User: The target is an HTH tetR-type domain-containing protein from Actinomycetes.

Target sequence: MARPRAFDEETAVDQATEVFWRKGYHATSTRDLGEALELNPSSLYRTFGDKHRLFLRALDHYRATESTDGCQRFRNAPPTIDALVEAVTAVALGGDAQAADPAGCFVINTAAELGSTDPEVSRRTETAFDLTRTGLVDLLTRLRDSGELPSEADPAALTDLLFTLILGWRLRARAGHDPKDIRRSIEHATRHLA

Starting nanobody, numbered sequentially: EVQLVESGGGLVQPGGSLRLSCAASGGLSRLAAVGWFRQAPGKEREFVAAIRLLMGYTAYADSVKGRFTISADNSKNTAYLQMNSLKPEDTAVYYCAKMILSKAYDWGQGTLVTVSS

Folding the sequences together gives this model.
């Protein structure tokens, strides 16, 4: 039997994700969540368990949408340097709508707040990062095989480099740096990998 | 379930203004976010503007910043896109969509905006 029509669990998780994404884990109170989800504390607890469990749900929700999109973007890109630049730019600046979102990347923010102290959170942020790295390795390998990169190129090493730079570019975007400057940096780095 | 219906498209001269409406049957406040997207002939659908309904944050594509304003009115269950200083390159079918994070889904049918003399 479904719960009452006024409470949609998927929408509730998405709303909780927004709250956690913007405020962070520690700064988000149960009251913040109750107000956002229009649930009293006992209903919130009964449905989701506690704040920590709901936060883990939010990370899984984000991974299923945002991190998967990033991976698919790399896997679907043709093996050309121009396509690599476009795909890295899209992932680094966030999808179309998120490119202008000042909150930055939920996974990166969470890894910085909790990554060294919470194993369940760390496993989830690493899974999301692994999706990005998997997509990059695939595209970079195809670039080498097609001759767009030298035959001696190391896709694993280039992936590690580009992944690290993507974290930096997303941090710059969150810090309010000019998107034109960030894009110029992305283009420079990606066009000079070889 | 919330359904989105766009309206307000039409023909307008360069420099003119137009307001698009996105009516959310079933309740706008039940959505996490609403976005406007557009598709010009022969081009891919592109992001225009979004509003997060809980906290009110807005986002705009660079090409429309300063000219377009997205807003929401929960009492009317409607989101709006106010388009000012319109240019011929703004000509497109405009779509309203539900958003979860950066992903748009459950698109409307679209409303045509034509900017020409």
């Amino acid at each position: 039997m479904a719960r009452p029509r006024a409470f949609d669990e998927e929408t509730a998780v998405d709303q909780a994700t927004e709250v956690f994404w913007r405020k962070g884990y520690h700064a988000t109170s149960t009251r913040d969540l109750g107000e956002a989800l229009e649930l009293n504390p006992s209903s919130l607890y009964r449905t989701f368990g506690d704040k920590h469990r709901l936060f883990l749900r939010a990370l899984d929700h984000y991974r299923a949408t945002e991190s998967t999109d990033g991976c698919q973007r790399f896997r679907n890109a043709p093996p050309t340097i121009d396509a690599l630049v476009e795909a890295v730019t899209a992932v680094a600046l966030g999808g179309d709508a998120q490119a202008a979102d000042p909150a930055g990347c939920f996974v990166i923010n969470t890894a910085a707040e909790l990554g060294s102290t919470d194993p369940e959170v760390s496993r989830r942020t690493e899974t999301a990062f692994d999706l990005t790295r998997t997509g990059l390795v695939d595209l970079l390998t195809r670039l080498r095989d097609s001759g767009e990169l030298p035959s001696e190129a190391d896709p694993a090493a280039l992936t590690d480099l580009l992944f690290t730079l993507i974290l930096g570019w997303r941090l710059r975007a969150r810090a309010g740096h000019d998107p034109k400057d960030i894009r110029r940096s992305i283009e420079h780095a990606t066009r000079h990998l070889a | 379930e919330v359904q989105l219906v766009e309206s307000g498209g039409g023909l307008v001269q360069p420099g003119g203004s137009l307001r698009l409406s996105c009516a959310a049957s079933g309740g706008l406040s039940r959505l996490a976010a609403v976005g406007w997207f557009r598709q010009a002939p022969g081009k891919e659908r592109e992001f225009v503007a979004a509003i997060r309904l809980l906290m009110g944050y807005t986002a705009y594509a660079d090409s429309v910043k300063g000219r377009f304003t997205i807003s929401a009115d929960n009492s009317k269950n409607t989101a709006y896109l106010q388009m000012n200083s319109l240019k011929p390159e703004d000509t497109a079918v405009y779509y309203c969509a539900k958003m979860i994070l950066s992903k748009a889904y459950d698109w409307g049918q679209g409303t045509l905006v034509t900017v020409s003399s």

Model: Every structure and outcome here is a prediction, and none rests on a binding measurement.

User: What does p.Leu31Lys + p.Tyr57Asp + p.Ile100Val do to the nanobody?

Model: These positions lie in CDR1, CDR2 and CDR3 respectively, and their contacts are unknown because the starting design cannot be placed reliably on the target. The candidate is expected to be a weaker binder. Its placement is also uncertain, so contacts offer no explanation.

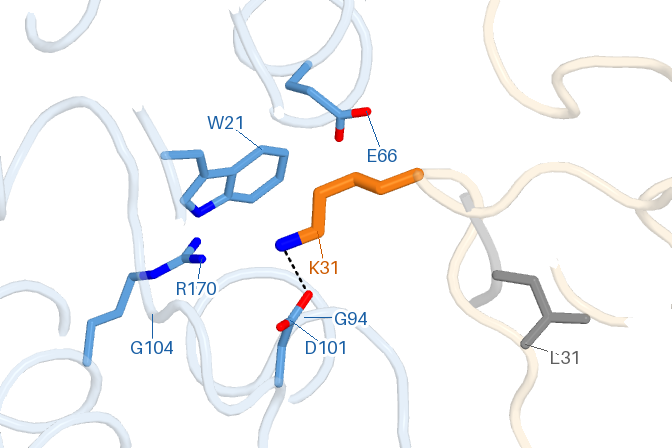
Close-up of p.Leu31Lys with target Trp21, Glu66 and Asp101, the old binder laid onto the new pose (old side chain gray, new orange, target residues blue). Here and below, any dashes link polar atoms that lie close in one sampled model; the text goes by what most predictions agree on, which may be fewer bonds.

User: And p.Ile100Thr alone?

Model: Binder Ile100 has no established partners. Predicted affinity decreases. Threonine makes this CDR3 position smaller and more polar, but without a dependable pose the cause stays open.

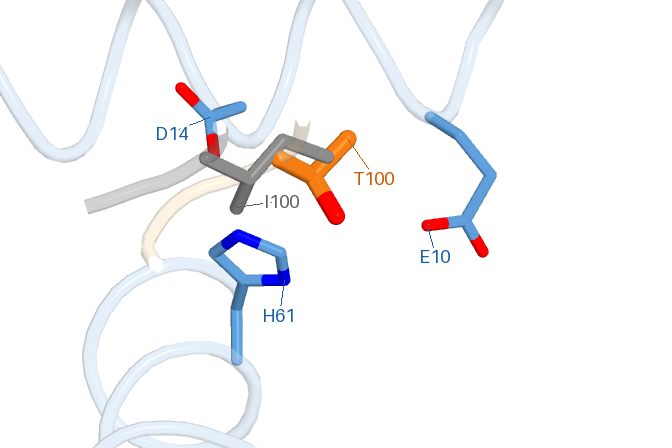
The p.Ile100Thr mutation with target Glu10, Asp14 and His61.

User: What about p.Ala32Asn + p.Ile100Leu?

Model: Neither Ala32 in CDR1 nor Ile100 in CDR3 has known contacts. This candidate comes out behind in the prediction. Its position on the target is unresolved, and the two effects cannot be separated.

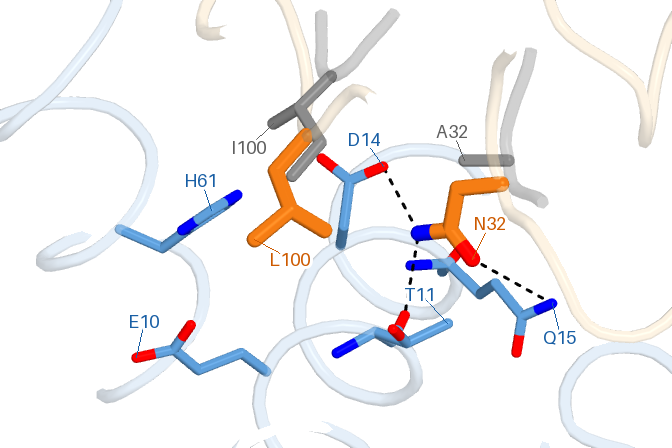
The p.Ala32Asn + p.Ile100Leu mutations with target Glu10, Asp14 and Gln15.

User: How does p.Ala59Ser fare?

Model: What Ala59 in CDR2 touches is unclear. Predicted affinity is about the same. The added hydroxyl brings no settled pose, and the starting design remains the parent sequence.

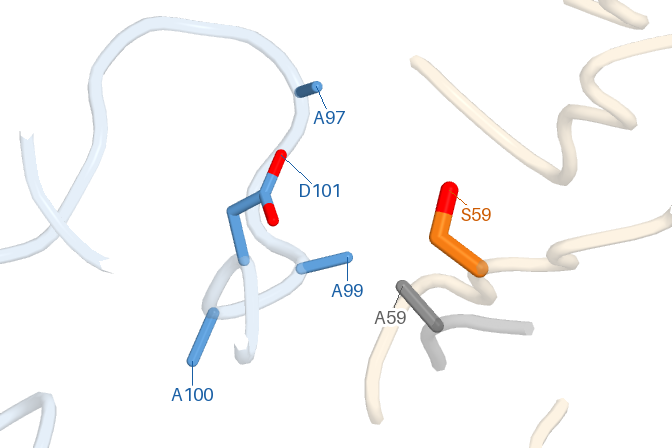
The p.Ala59Ser mutation with target Ala97, Ala99 and Ala100.

User: What happens with p.Tyr57Trp + p.Lys103Phe?

Model: Tyr57 in CDR2 and Lys103 in CDR3 have no assigned partners. The modelled interaction gets weaker. The pair adds aromatic bulk and removes a positive charge, but no trustworthy interface shows which matters.

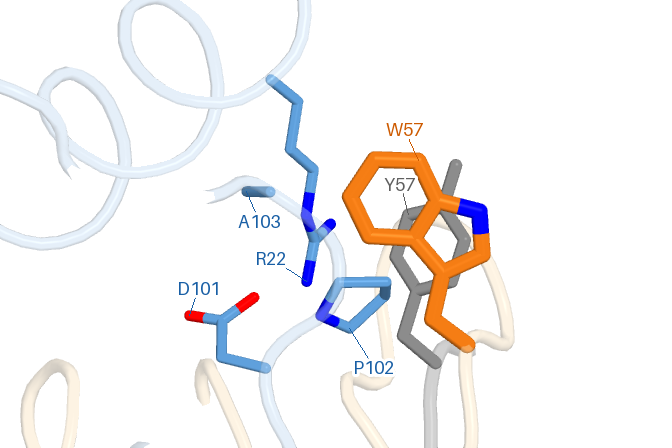
The p.Tyr57Trp mutation with target Arg22, Asp101 and Pro102.

User: And p.Ala32Ile?

Model: The surroundings of binder Ala32 are undefined. With isoleucine, the nanobody is less likely to bind, by the model. It still lacks a clear placement, so a clash cannot be established.

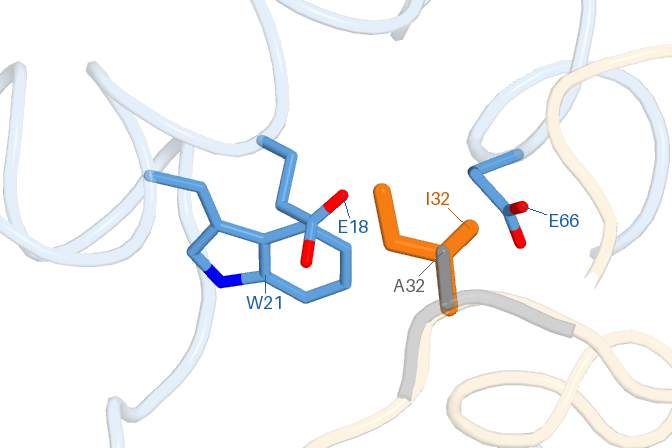
The p.Ala32Ile mutation with target Glu18, Trp21 and Glu66, the old binder laid onto the new pose.

User: What does p.Leu54Ile do?

Model: Leu54 in CDR2 has no reliable contacts. Predicted affinity decreases. The mutation only moves a side-chain branch nearer the backbone, and the uncertain pose does not explain the loss.

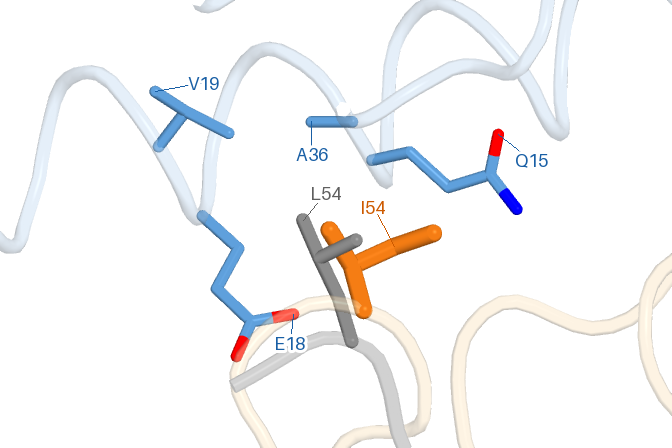
The p.Leu54Ile mutation with target Gln15, Glu18, Val19 and Ala36.

User: How about p.Arg52Asn + p.Met55Trp?

Model: Both are CDR2 residues with undetermined partners. The candidate is expected to be a weaker binder. It loses a charge and gains a large ring, but neither can be blamed from so doubtful a structure.

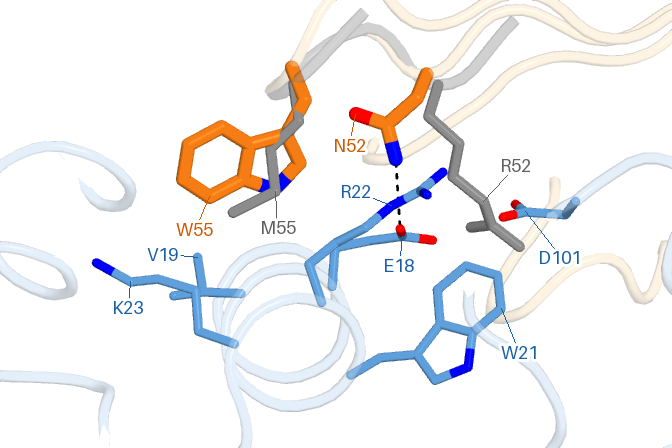
The p.Arg52Asn + p.Met55Trp mutations with target Glu18, Arg22 and Asp101.

User: What comes of p.Arg30Gln + p.Tyr57Ser + p.Ile100Leu?

Model: These change one residue in each CDR, none with known contacts. Predicted affinity increases greatly, and this becomes the parent sequence.

The nanobody now has a well-defined pose. Its Gln30 grazes target Thr11, its Ser57 rests against target Ala100 and hydrogen-bonds to that residue's backbone, and its Leu100 lies against target Glu10, Asp14 and His61. The small serine may let CDR2 approach the target loop more closely than tyrosine does. No single mutation can take the credit, though, and Leu100 was not enough when paired with Asn32.

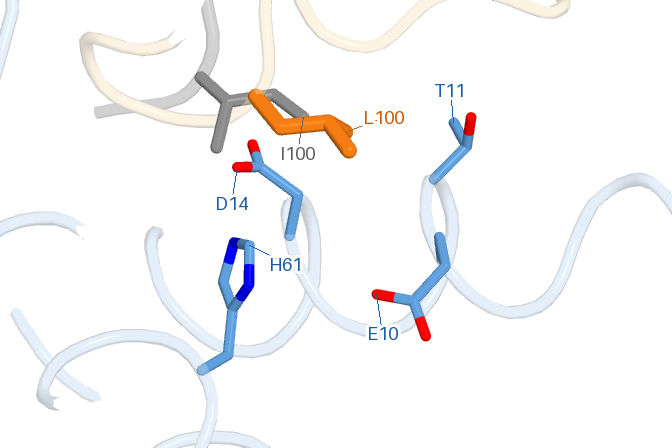
The p.Ile100Leu mutation with target Glu10, Thr11, Asp14 and His61.

User: What does p.Ala59Val do on that background?

Model: Binder Ala59 nestles against Ala97, Ala99 and Ala100 in a target loop. The modelled interaction gets much weaker. The defined pose disappears, probably because valine's two extra methyl groups do not fit so close to the loop.

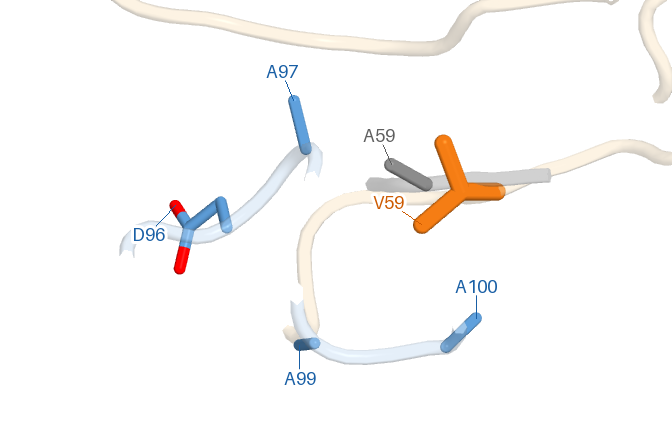
The p.Ala59Val mutation with target Asp96, Ala97, Ala99 and Ala100.

User: And p.Met55Phe?

Model: Binder Met55 leans on Glu18 and Arg22 of a target helix. The candidate comes out ahead in the prediction and is the new parent sequence. Phenylalanine keeps both contacts and adds target Val19. Its flat ring plausibly covers the valine and the nonpolar stems of the charged residues better than a flexible methionine does.

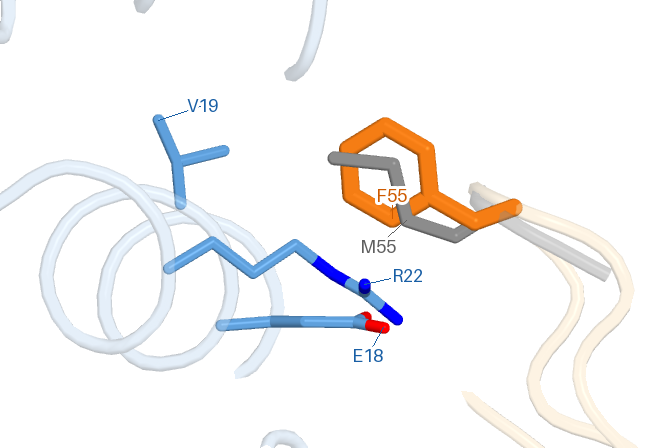
The p.Met55Phe mutation with target Glu18, Val19 and Arg22.

User: What about p.Ala59Gly + p.Lys103Arg?

Model: Binder Ala59 sits against target Ala97, Ala99 and Ala100, while binder Lys103 only brushes target Thr65. This candidate is expected to be a stronger binder, and both mutations enter the parent sequence.

Gly59 keeps just a light touch on target Ala99 and Ala100. Arg103 lies along target Thr65, hydrogen-bonds to the Ala64 backbone and forms a salt bridge with Asp69. Elsewhere, binder Arg52 gains a salt bridge with target Asp101, and binder Ser102 meets target Ala97. Arginine's broad charged tip may engage more partners while glycine lets the loop settle, but their shares are not isolated.

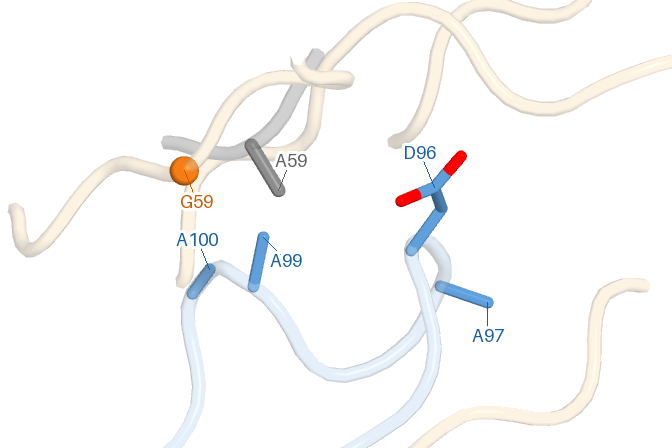
The p.Ala59Gly mutation with target Asp96, Ala97, Ala99 and Ala100.

User: How does p.Arg52Lys compare?

Model: Binder Arg52 forms salt bridges with target Asp14, Glu18 and Asp101, and rests against Glu18 and Ala100. Predicted affinity is essentially unchanged, so the parent sequence keeps arginine. Lysine still touches target Glu18, Ala100 and Asp101, but bridges only to Asp101. A positive charge in this acidic patch may matter more than each individual bridge.

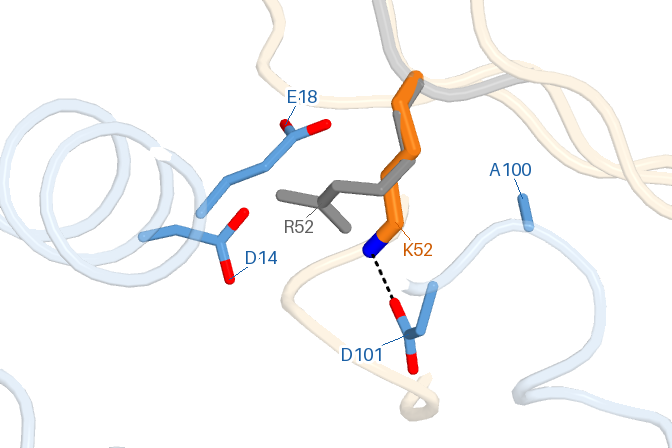
The p.Arg52Lys mutation with target Asp14, Glu18, Ala100 and Asp101.

User: What happens with p.Phe55Leu + p.Ser57Arg + p.Leu100Gly?

Model: Binder Phe55 covers target Glu18, Val19 and Arg22. Ser57 hydrogen-bonds to target Arg22 and the Ala100 backbone, and Leu100 contacts target Glu10 and Asp14. The candidate is far less likely to bind, by the model.

No reliable pose remains. Arginine could crowd the target loop and repel target Arg22, while the other mutations remove contact surface. Any of the three might be responsible.

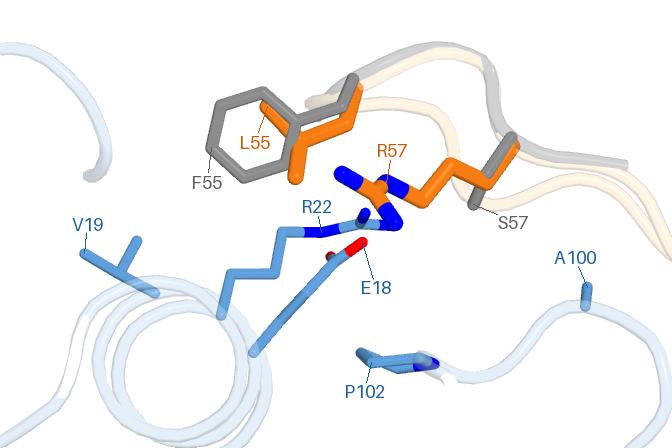
The p.Ser57Arg + p.Phe55Leu mutations with target Glu18, Val19, Arg22 and Ala100, the variant laid onto the earlier design's pose.

User: And p.Leu31Ala + p.Phe55Tyr + p.Ser102Asn?

Model: Binder Leu31 skims target Thr11 and Gln15, and Phe55 lies over target Glu18, Val19 and Arg22. Ser102 in CDR3 hydrogen-bonds to target Glu66 through both backbone and side chain, and touches target Ala97 and Gln98. The modelled interaction gets weaker.

Ala31 and Tyr55 keep their predecessors' contacts. Asn102 still meets target Glu66 and holds the backbone bond, but loses the side-chain bond and the loop contacts. Binder Leu101 gains contact with target Thr65, while Arg103 loses its links to target Ala64 and Asp69. This suggests that the larger asparagine unsettles CDR3, although the other mutations may contribute.

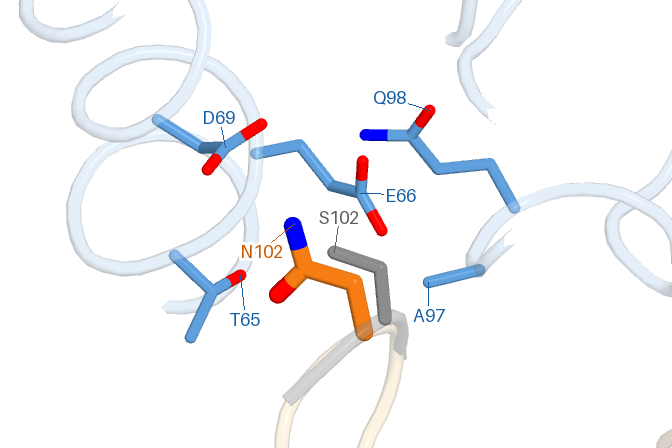
The p.Ser102Asn mutation with target Glu66, Asp69, Ala97 and Gln98.

User: What does p.Gln30Ser + p.Gly59Ala do?

Model: Binder Gln30 rests on target Arg5, and Gly59 lightly touches target Ala99 and Ala100. The candidate comes out behind in the prediction.

Ser30 only grazes target Thr11. Ala59 regains its fuller contact with the target loop, binder Ser57 settles against target Ala100, and binder Asp62 gains a backbone hydrogen bond to target Asp96. However, binder Arg52 loses its bridge to target Asp101, and Ser102 leaves target Ala97. Both contacts appeared when Gly59 came in, hinting that glycine permits them, though losing the Arg5 contact could also matter.

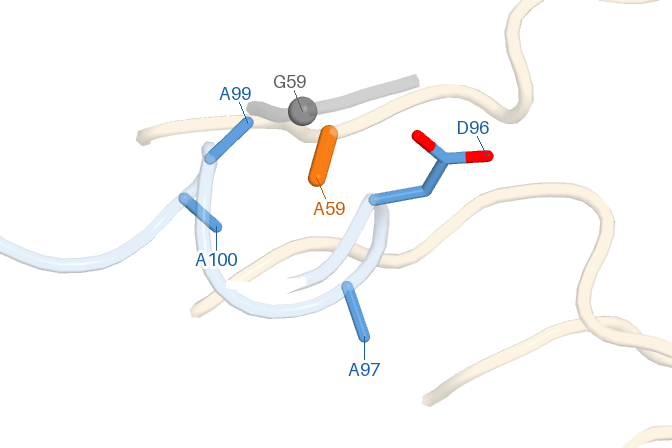
The p.Gly59Ala mutation with target Asp96, Ala97, Ala99 and Ala100.

User: Which design is best overall?

Model: The one carrying p.Arg30Gln + p.Met55Phe + p.Tyr57Ser + p.Ala59Gly + p.Ile100Leu + p.Lys103Arg. It has a confidently modelled interface and is expected to be a much stronger binder than the starting nanobody.

Its sequence: EVQLVESGGGLVQPGGSLRLSCAASGGLSQLAAVGWFRQAPGKEREFVAAIRLLFGSTGYADSVKGRFTISADNSKNTAYLQMNSLKPEDTAVYYCAKMLLSRAYDWGQGTLVTVSS

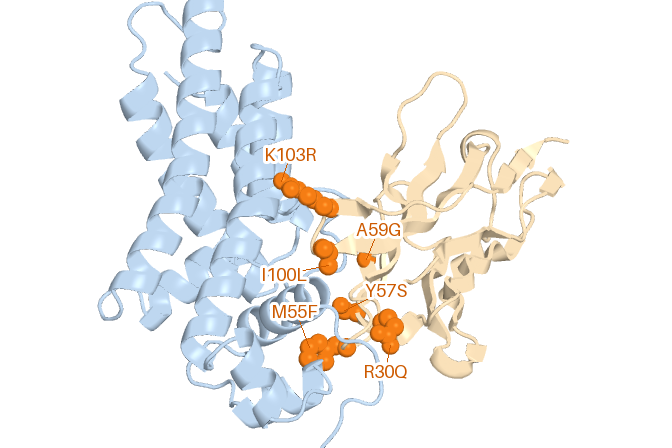
The whole final complex, with the target pale blue, the binder pale orange and side chains that differ from the start as orange spheres.

User: What does this target want from a binder?

Model: The predictions favor an interface carried mainly by CDR2 and CDR3. In CDR2, that means arginine or lysine at 52 facing the acidic patch of target Asp14, Glu18 and Asp101, and phenylalanine at 55 over target Val19. Small residues suit the target's alanine-rich loop: serine at 57 for hydrogen bonding, and glycine, or possibly alanine, at 59.

In CDR3, the favored design has Leu100 against target Glu10 and Asp14, Ser102 bonded to target Glu66, and Arg103 paired with target Asp69, though these were changed only alongside other positions. Binder Leu101, never varied, bonds through its backbone to target Asp14 and contacts His61, Tyr62 and Glu66.

Around this core, binder Gln30, Ala32 and Leu54 touch target Arg5, Asp14 and Ala36 respectively. In the framework, Phe47 meets the target loop and Asp62 pairs with target Arg183.

The predictions argue most clearly against valine at binder position 59. Isoleucine at 32 or 54 and threonine at 100 are also disfavored, though only in designs without a settled pose. Bulky or charged residues at 57 and asparagine at 102 deserve caution, on evidence from combined mutations alone.